# Mutating a minibinder against a DUF6438 protein

The surface covered by the binder ran along a groove between two target β-strands, flanked by helices, and continued onto a neighbouring loop. The target was a DUF6438 domain-containing protein from *Candidatus* Nitrososphaera gargensis, possibly just one domain of it. The 79-residue binder laid its own strand in the groove and set two helices against the loop.

Target sequence: MCPGACPDYSVFVYGDGRIVYEGRRYVAVKGRREGRILGTRVKQLLDQFYKANYFSLKDRYDAIATDGAITKTSIFADGKTKEVVNCYPSQAPEELYQLEKMIDEISQSGRWVRDQAGQPVLRA

Starting binder: HFHIIIRRGKRTQKEKFVSLTNSGKQLIEEARQGKDLKLRQELFAQIMIDAEKNFADDKEKMDEFYKLEAEFMAAVAAQ

Predicted starting complex, target first:
């Protein structure tokens, strides 16, 4: 079990600036929402993938605890694909944690994930 | 052609299985290197506790954990 309420959702960021959100559980908004960001924010996010040395990361950072949260990140670019699975708590590089945080910040997913006071949603 | 995905949430049963078995394999390798075996034995015991908690009624998955446990015990004994 996640310690406390674990938000369960996906965010897709496309090269043209389109955002798709899919909320599942422990989120203020369930279901699909769309948004948009500027191309410069898409490039900022891509630059963060390079800063994290993303394509050289392990495919998985595992933990013994089974009740922790999991985050999966993926990038699809120029015929290449990479996915990194981060099982918390892990020994993943700090840059991966910063990348995960930046995806949420740039996509502004908090508008759908958190309540109007900016707090975690505690009901499924 | 270009996109990024983040998915956050709880682990599925499949993800728990993969995470526990990978952790067990890492402990086996560390035991083969002679690292702090008492600590590794305690950590492996925790893996088996968590495996039973999540998979007690899945004989095939529990059999896999028992195979890893046997490998771990052999690695410790070789030290």
């Amino acid at each position: 079990m996640c310690p406390g309420a674990c938000p369960d959702y996906s965010v897709f960021v496309y090269g043209d600036g389109r955002i798709v959100y899919e909320g599942r559980r422990y989120v203020a908004v369930k279901g699909r929402r769309e948004g948009r960001i500027l191309g410069t924010r898409v490039k900022q996010l891509l630059d963060q993938f390079y800063k994290a040395n993303y394509f050289s990361l392990k495919d998985r950072y595992d933990a013994i605890a089974t009740d922790g949260a999991i985050t999966k990140t993926s990038i699809f670019a120029d015929g290449k694909t990479k996915e990194v699975v981060n099982c918390y708590p892990s020994q993943a590089p700090e840059e991966l944690y910063q990348l995960e945080k930046m995806i949420d910040e740039i996509s502004q997913s908090g508008r759908w994930v958190r309540d109007q006071a900016g707090q975690p949603v505690l009901r499924a | 052609h270009f996109h990024i995905i983040i998915r956050r949430g709880k682990r599925t049963q499949k993800e728990k299985f993969v995470s526990l078995t990978n952790s067990g394999k890492q402990l086996i390798e560390e035991a083969r290197q002679g690292k702090d075996l008492k600590l590794r034995q305690e950590l492996f015991a925790q893996i088996m506790i968590d495996a039973e908690k999540n998979f007690a009624d899945d004989k095939e998955k529990m059999d896999e954990f028992y195979k890893l446990e046997a490998e771990f015990m052999a690695a410790v004994a070789a030290q």

All structures and binding effects described here came from computation, not experiment. Each mutant was compared with its parent, the best design up to that point. Mutated positions always belong to the binder.

## Phe2Lys, Glu15Asp and Ser19Arg

This mutant was expected to be a much weaker binder than the starting design. In the parent, Phe2, just ahead of the strand, lay against the target's Val42, Leu46 and Ile75. On the first helix, Glu15 formed a salt bridge with target Lys72, and Ser19 hydrogen-bonded to target Asp62 and Ala63. The mutant could not be placed reliably, though a charge in the greasy Phe2 site was one plausible problem.

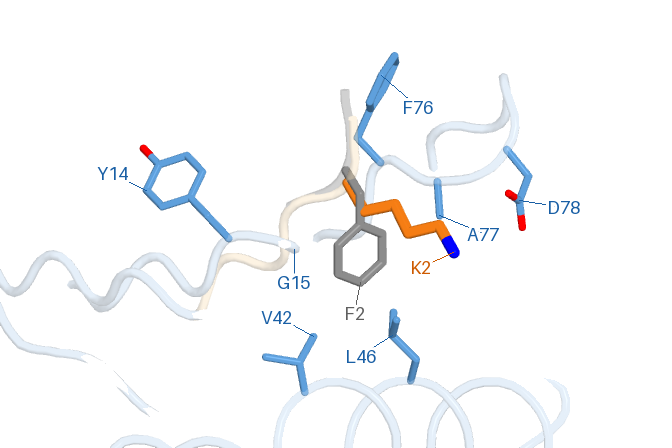
Phe2Lys near target Val42, Leu46 and Ala77, with the old side chain gray, the new one orange and target residues blue. In every panel, a dashed line is a polar contact in that particular model; the description keeps to bonds found in a majority of the models.

## Lys10Leu and Asn54Asp

Predicted binding was reduced. At the strand's end, Leu10 touched target Cys6 as lysine had, and on the second helix Asp54 kept the hydrogen bond to target Thr66. Binder Lys53 even gained a salt bridge to target Asp67, so the contacts did not explain the loss.

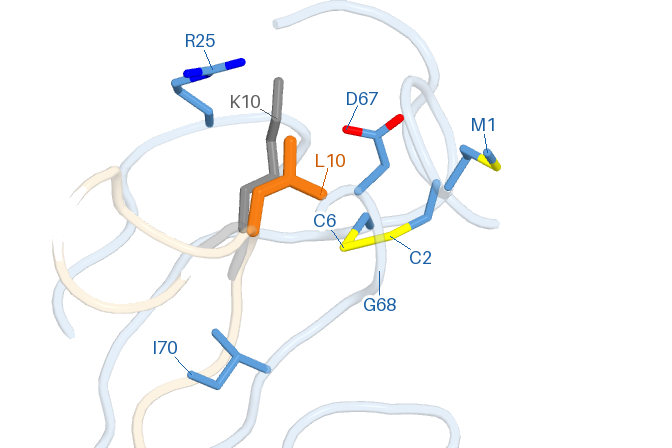
Lys10Leu with target Cys2, Cys6 and Ile70.

## Arg11Met and Gln79Asn

These mutations were predicted to be helpful, and the mutant became the parent. Arg11, in the loop after the strand, had hydrogen-bonded to the backbone of target Ala65, Gly68 and Tyr88. Methionine gave up those bonds but still rested on target Ile70 and Cys87, which may suit an uncharged side chain. Neither residue at terminal position 79 made a lasting contact, making Met11 the likelier contributor, though it was not tested alone.

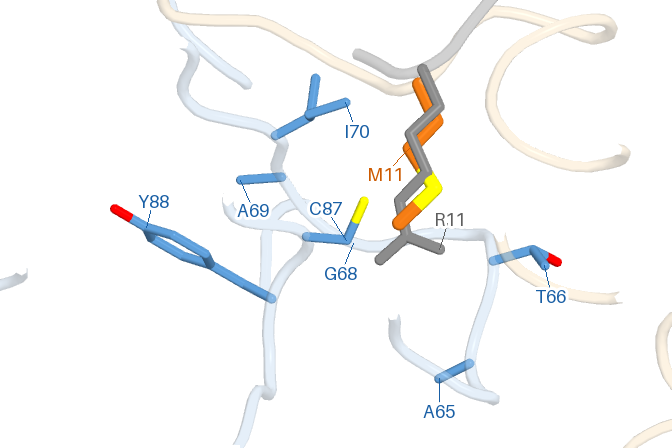
Arg11Met with target Ala65, Gly68, Ile70, Cys87 and Tyr88.

## Arg8Asn, Met11Tyr and Ser19Thr

Predicted binding fell sharply. From the strand, Arg8 had hydrogen-bonded to target Tyr9, Thr71, Tyr88 and Glu100 and paired with Asp104, a span asparagine could hardly match. The other mutations added a ring at position 11 and a branch at 19. With no trustworthy model of the complex, their effects could not be separated.

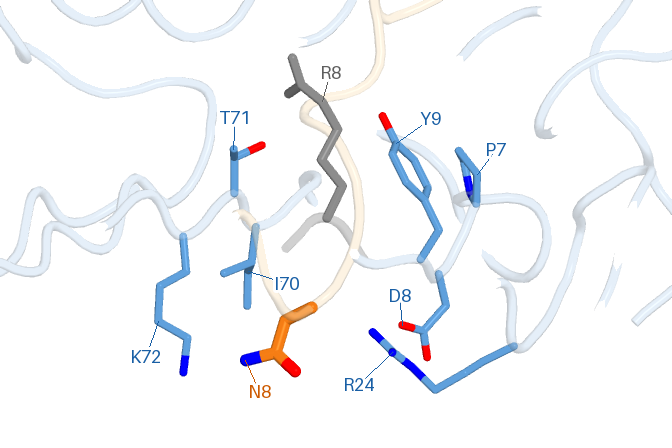
Arg8Asn with target Tyr9, Ile70 and Thr71.

## His1Met, Ser19Lys and Ser23His

The combination was predicted to be very harmful. Position 1 only grazed the target before and after, and His23 lost serine's marginal contact. Lys19 kept the bond to target Ala63 and reached Ile64 and Thr66, but binder Leu20 came off Ile64. The longer side chain may have disturbed how the first helix sat.

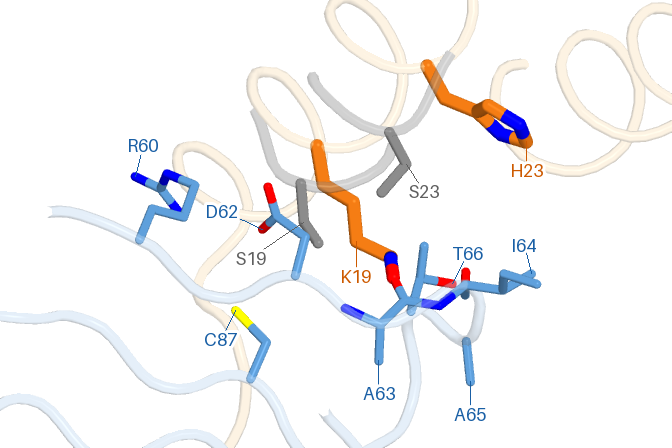
Ser19Lys and Ser23His beside the target loop from Asp62 to Thr66.

## Phe2Trp, Arg8Gln and Gln46His

A weaker binder was expected from this set. Trp2 kept most of phenylalanine's contacts but lost target Ile75, and His46, on the second helix, drew back from target Ile64. Gln8 held only target Tyr9, losing arginine's side-chain hydrogen bonds and its salt bridge to Asp104. That was the most conspicuous loss, although all three mutations may have contributed.

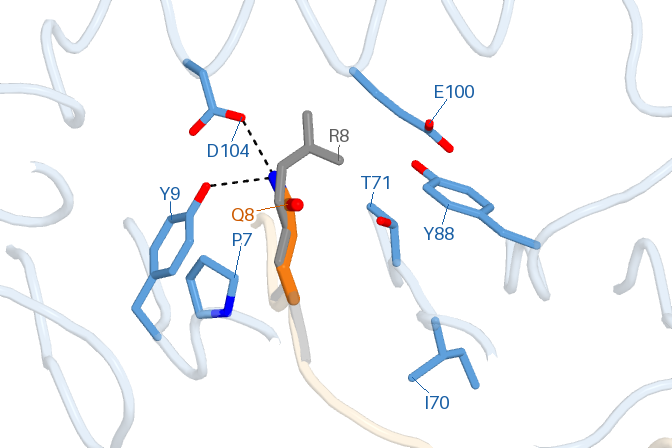
Arg8Gln with target Tyr9, Thr71, Tyr88, Glu100 and Asp104.

## Ser19Tyr

This single mutation greatly reduced predicted binding. The ring spread across target Arg60, Asp62, Thr66 and Cys87, but serine's hydrogen bond to the Ala63 backbone disappeared. Binder Glu15, Leu20 and Asn22 each lost a contact too, suggesting that bulk here pushed the first helix out of its seat.

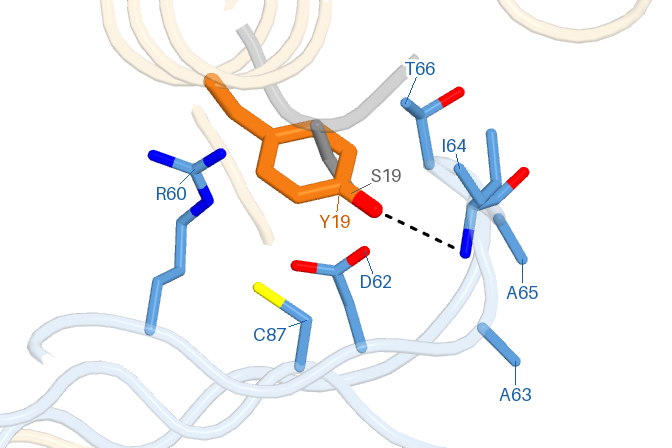
Ser19Tyr with target Arg60, Asp62, Ala63, Thr66 and Cys87.

## Asp50Glu

Predicted binding improved, and Glu50 was carried forward. From the second helix, aspartate had only brushed the target loop. Glutamate lay against target Ile64 and hydrogen-bonded to Thr66, so one extra methylene apparently supplied the reach without changing the charge.

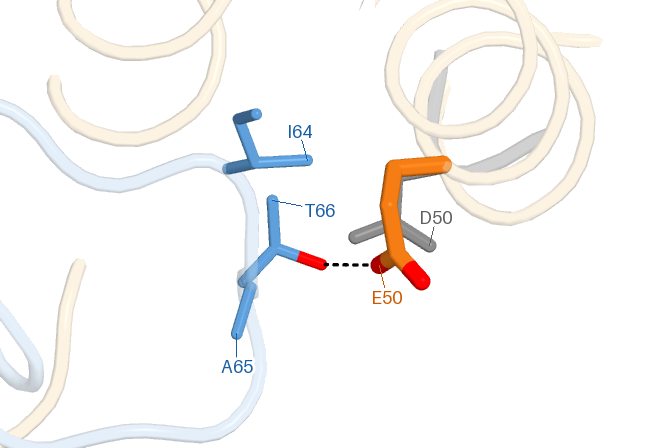
Asp50Glu with target Ile64, Ala65 and Thr66.

## Ser19Ala, Leu43Ala and Glu50Asn

Together these were predicted to be harmless but no improvement, so the parent stayed. Ala19 still touched target Asp62 without bonding to Ala63, and Ala43, on the second helix, nearly lost target Ile64. Asn50 exchanged glutamate's contacts for a hydrogen bond to the Ile64 backbone. Small size seemed to matter more at position 19 than the hydroxyl did.

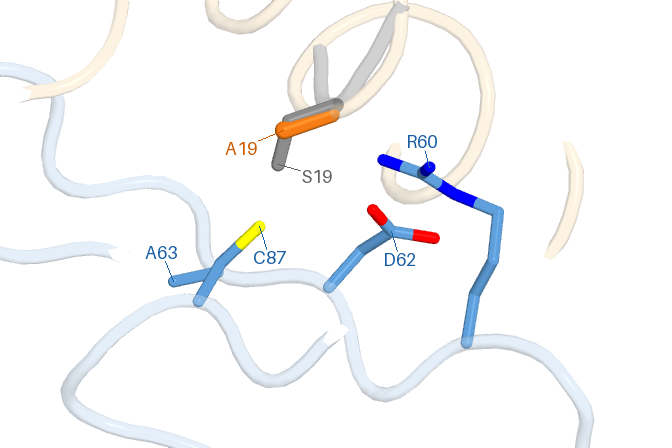
Ser19Ala with target Arg60, Asp62 and Ala63.

## Phe2Leu, Asn22Thr and Glu50Tyr

This mutant was expected to bind more weakly. Leu2 lost target Val42 while picking up Leu46 and Ile75, and Thr22 touched target Asp62 much as asparagine had. Tyr50 covered target Ile64 through Thr66 but lacked the hydrogen bond to Thr66. A poorer fit at either 2 or 50 could have been responsible.

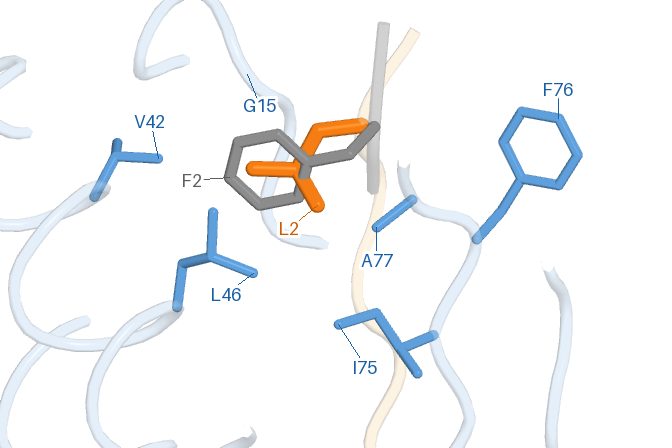
Phe2Leu with target Val42, Leu46, Ile75 and Ala77.

## Ile4Leu, Ile5Thr and Ile6Tyr

These three strand mutations were expected to give a stronger binder, and all entered the parent. Each kept its backbone pairing. Leu4 traded target Ile75 for Val13 while retaining Leu45, Phe49 and Ile103, and Thr5 stayed on target Phe12. Tyr6 lay against target Thr71, Glu100 and Ile103, without isoleucine's contacts to Val11 and Thr73. Binder Phe2 gained target Val13, while Arg8 lost several hydrogen bonds. The strand may have fitted the groove better overall, but no one mutation could be credited.

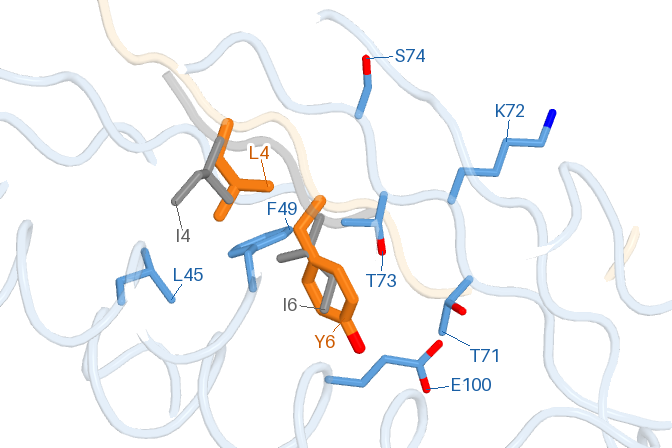
Ile6Tyr and Ile4Leu with target Leu45, Phe49, Thr71 and Glu100.

## Gly9Ile

Alone, this was predicted to be severely harmful. Gly9 had paired with the backbone of target Ile70. Isoleucine kept that bond and added contacts with target Asp8 and Ile70, while at the strand's other end Phe2 lost target Val13. The site may have needed glycine's lack of bulk or its backbone freedom.

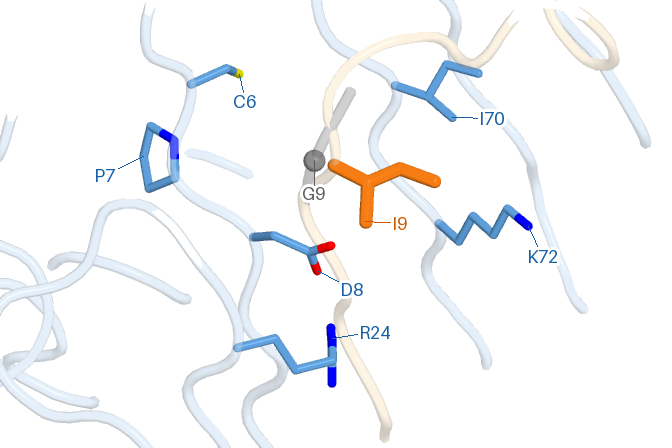
Gly9Ile with target Asp8, Ile70 and Lys72.

## Phe2Tyr and Lys16Tyr

Predicted binding was much reduced. Tyr2 hydrogen-bonded to target Asp78 but left Val13, Val42, Leu45 and Ile75, as though its hydroxyl had drawn the ring out of the pocket. On the first helix, Tyr16 added bonds to the target loop's backbone where lysine had simply touched Thr66, but binder Leu20 and Glu50 each lost a loop contact. The new hydrogen bonds apparently did not repay the lost packing.

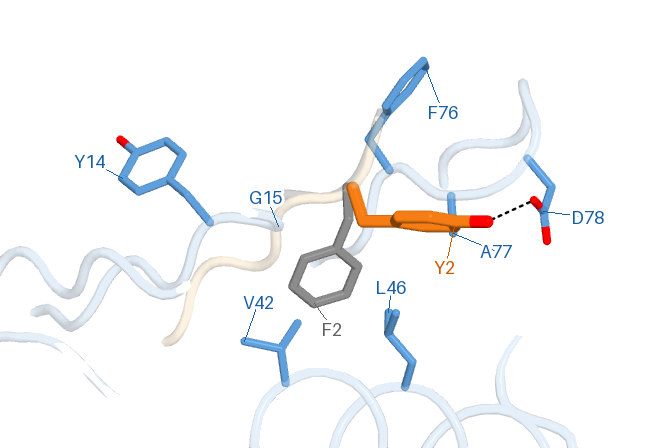
Phe2Tyr with target Val42, Leu46, Ala77 and Asp78.

## Phe2Leu, Leu4Tyr and Asn22Ile

The trio was predicted to be harmful. Tyr4 reached target Val42 and Leu46 and bonded to their backbone, while Leu2 no longer touched either, so the new ring seemed to take over part of the Phe2 site. Tyr4 also lacked leucine's contact with target Ile103, and Ile22 could not keep asparagine's hydrogen bond to target Asp62.

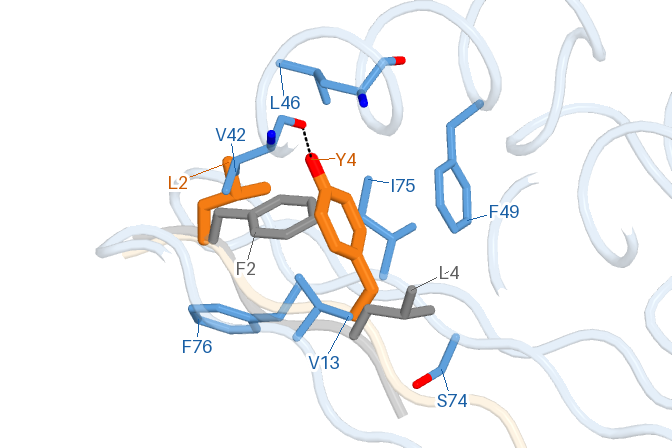
Leu4Tyr and Phe2Leu with target Val13, Val42, Leu46, Phe49 and Ile75.

## Leu4Thr and Gly9Lys

A far weaker binder was expected. Thr4 bonded to the backbone of target Ser74 but fell short of Leu45 and Ile103. Lys9 pressed against target Asp8 and Ile70, as isoleucine had, and binder Glu15 lost its salt bridge to target Lys72. An underfilled pocket and crowding at position 9 were both plausible causes.

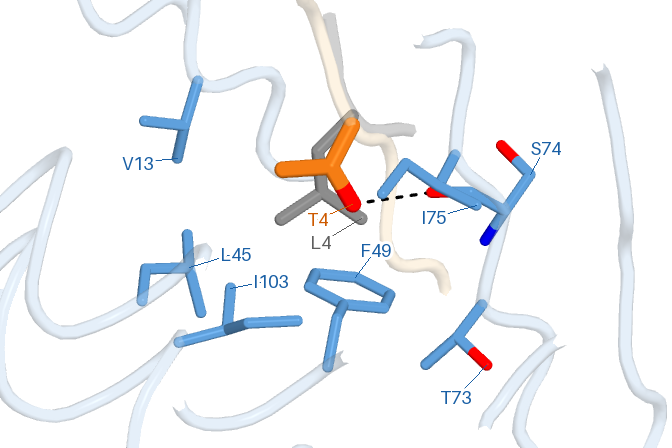
Leu4Thr with target Val13, Leu45, Phe49, Ser74 and Ile103.

## Glu15Gly and Ser23Asp

Predicted binding dropped steeply. Gly15 gained a backbone bond to target Arg60 but gave up Ile70 and the Lys72 salt bridge, and glycine also tends to destabilize helices. Asp23 engaged target Ile64 more closely than serine had, yet brought a negative charge near target Asp62. Both mutations probably worsened the electrostatic match.

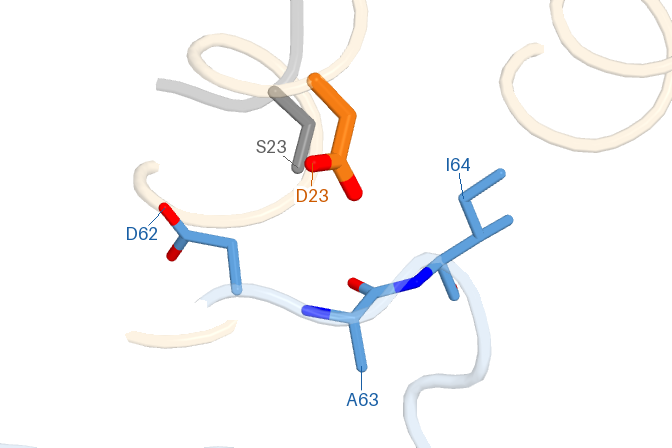
Ser23Asp with target Asp62, Ala63 and Ile64.

## Tyr6Gln

This mutation was predicted to be harmful. Glutamine retained tyrosine's neighbours, added target Thr73, and hydrogen-bonded to target Glu100 and Asp104. Binder Arg8 also recovered polar contacts, although Phe2 lost target Val13. Since these extra bonds brought no net benefit, the ring's broad surface against target Thr71 and Ile103 was probably worth more.

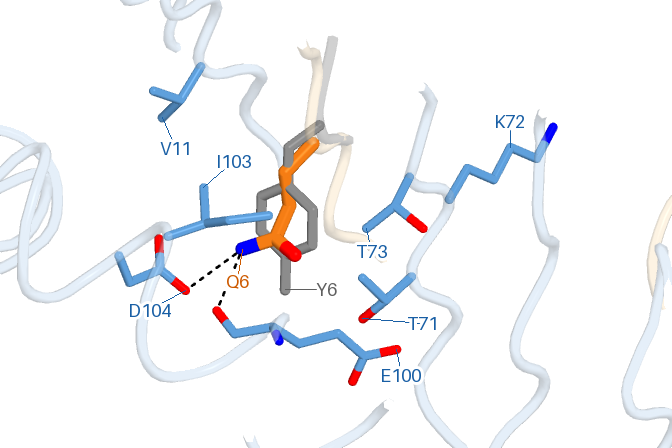
Tyr6Gln with target Thr71, Thr73, Glu100, Ile103 and Asp104.

## Leu4Ser, Val18Ile and Glu50Arg

The resulting mutant was expected to be a weaker binder. Ser4 kept its backbone pairing, but of leucine's packing partners only target Phe49 remained. Position 18, on the first helix, stayed peripheral, and Arg50 bonded to the backbone of target Ile64 instead of to Thr66. The emptied hydrophobic pocket was the most evident explanation, though not an isolated one.

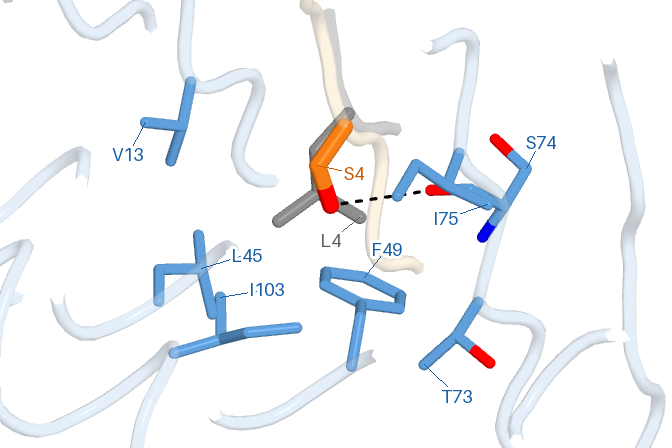
Leu4Ser with target Val13, Leu45, Phe49 and Ile103.

## Tyr6Lys, Arg8Lys and Leu20Phe

Predicted binding was greatly reduced. Lys6 formed a salt bridge with target Asp104, but at the price of the aromatic ring. Lys8 lost arginine's contacts with target Thr71 and Tyr88, and Phe20, on the first helix, touched target Ala65 instead of Ile64 and Thr66. The new charge pair apparently could not offset these changes.

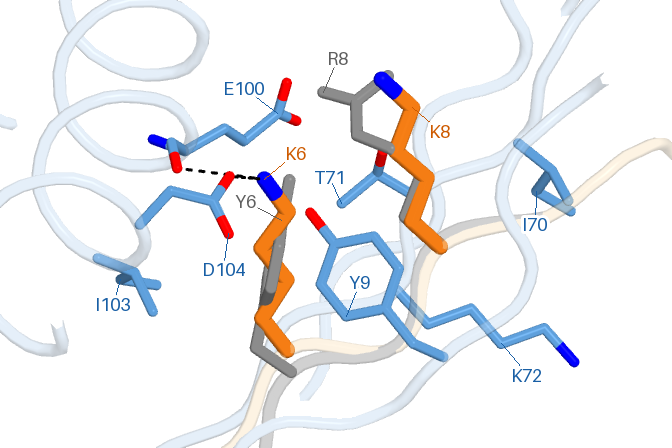
Tyr6Lys and Arg8Lys with target Tyr9, Thr71, Glu100, Ile103 and Asp104.

## The best design

The best design carried Ile4Leu, Ile5Thr, Ile6Tyr, Arg11Met, Asp50Glu and Gln79Asn. It was expected to be a much stronger binder than the starting design, and its interface was modelled with confidence.

Final binder: HFHLTYRRGKMTQKEKFVSLTNSGKQLIEEARQGKDLKLRQELFAQIMIEAEKNFADDKEKMDEFYKLEAEFMAAVAAN

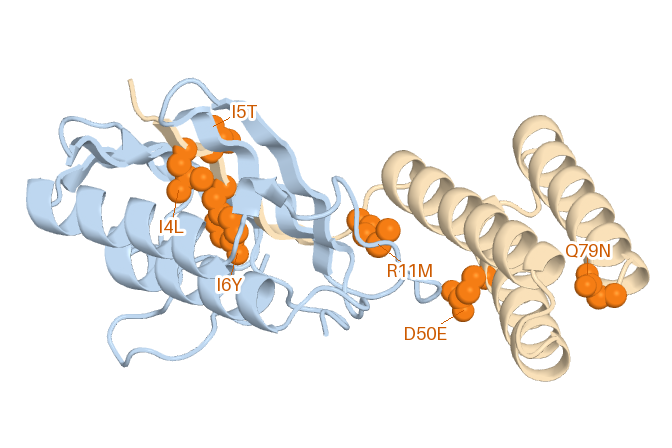
The final complex, with the target pale blue, the binder pale orange and side chains that differ from the start as orange spheres.

## What this target wants

The predictions favored a binder strand paired along both sides of the groove, with Phe2 and Leu4 filling the hydrophobic site around target Val13, Val42, Leu45 and Phe49. Tyr6 suited the surface at target Thr71 and Ile103, and Arg8 supplied the reach to target Tyr88. Position 9 was best left as glycine, and the uncharged Met11 sat well on target Ile70 and Cys87.

On the helices, the predictions favored Glu15 opposite target Lys72, a small serine or alanine at 19, and Leu20 and Glu50 against target Ile64 and Thr66. Several of these preferences rested on combined mutations and were correspondingly less certain.

The clearest things to avoid were bulk at 9 or 19 and the loss of the ring at 6. Small polar residues at 4, replacements for Phe2 or Arg8, and an acid near target Asp62 also appeared only in mutants with reduced predicted binding. Extra hydrogen bonds and salt bridges seldom seemed to compensate for disturbed packing.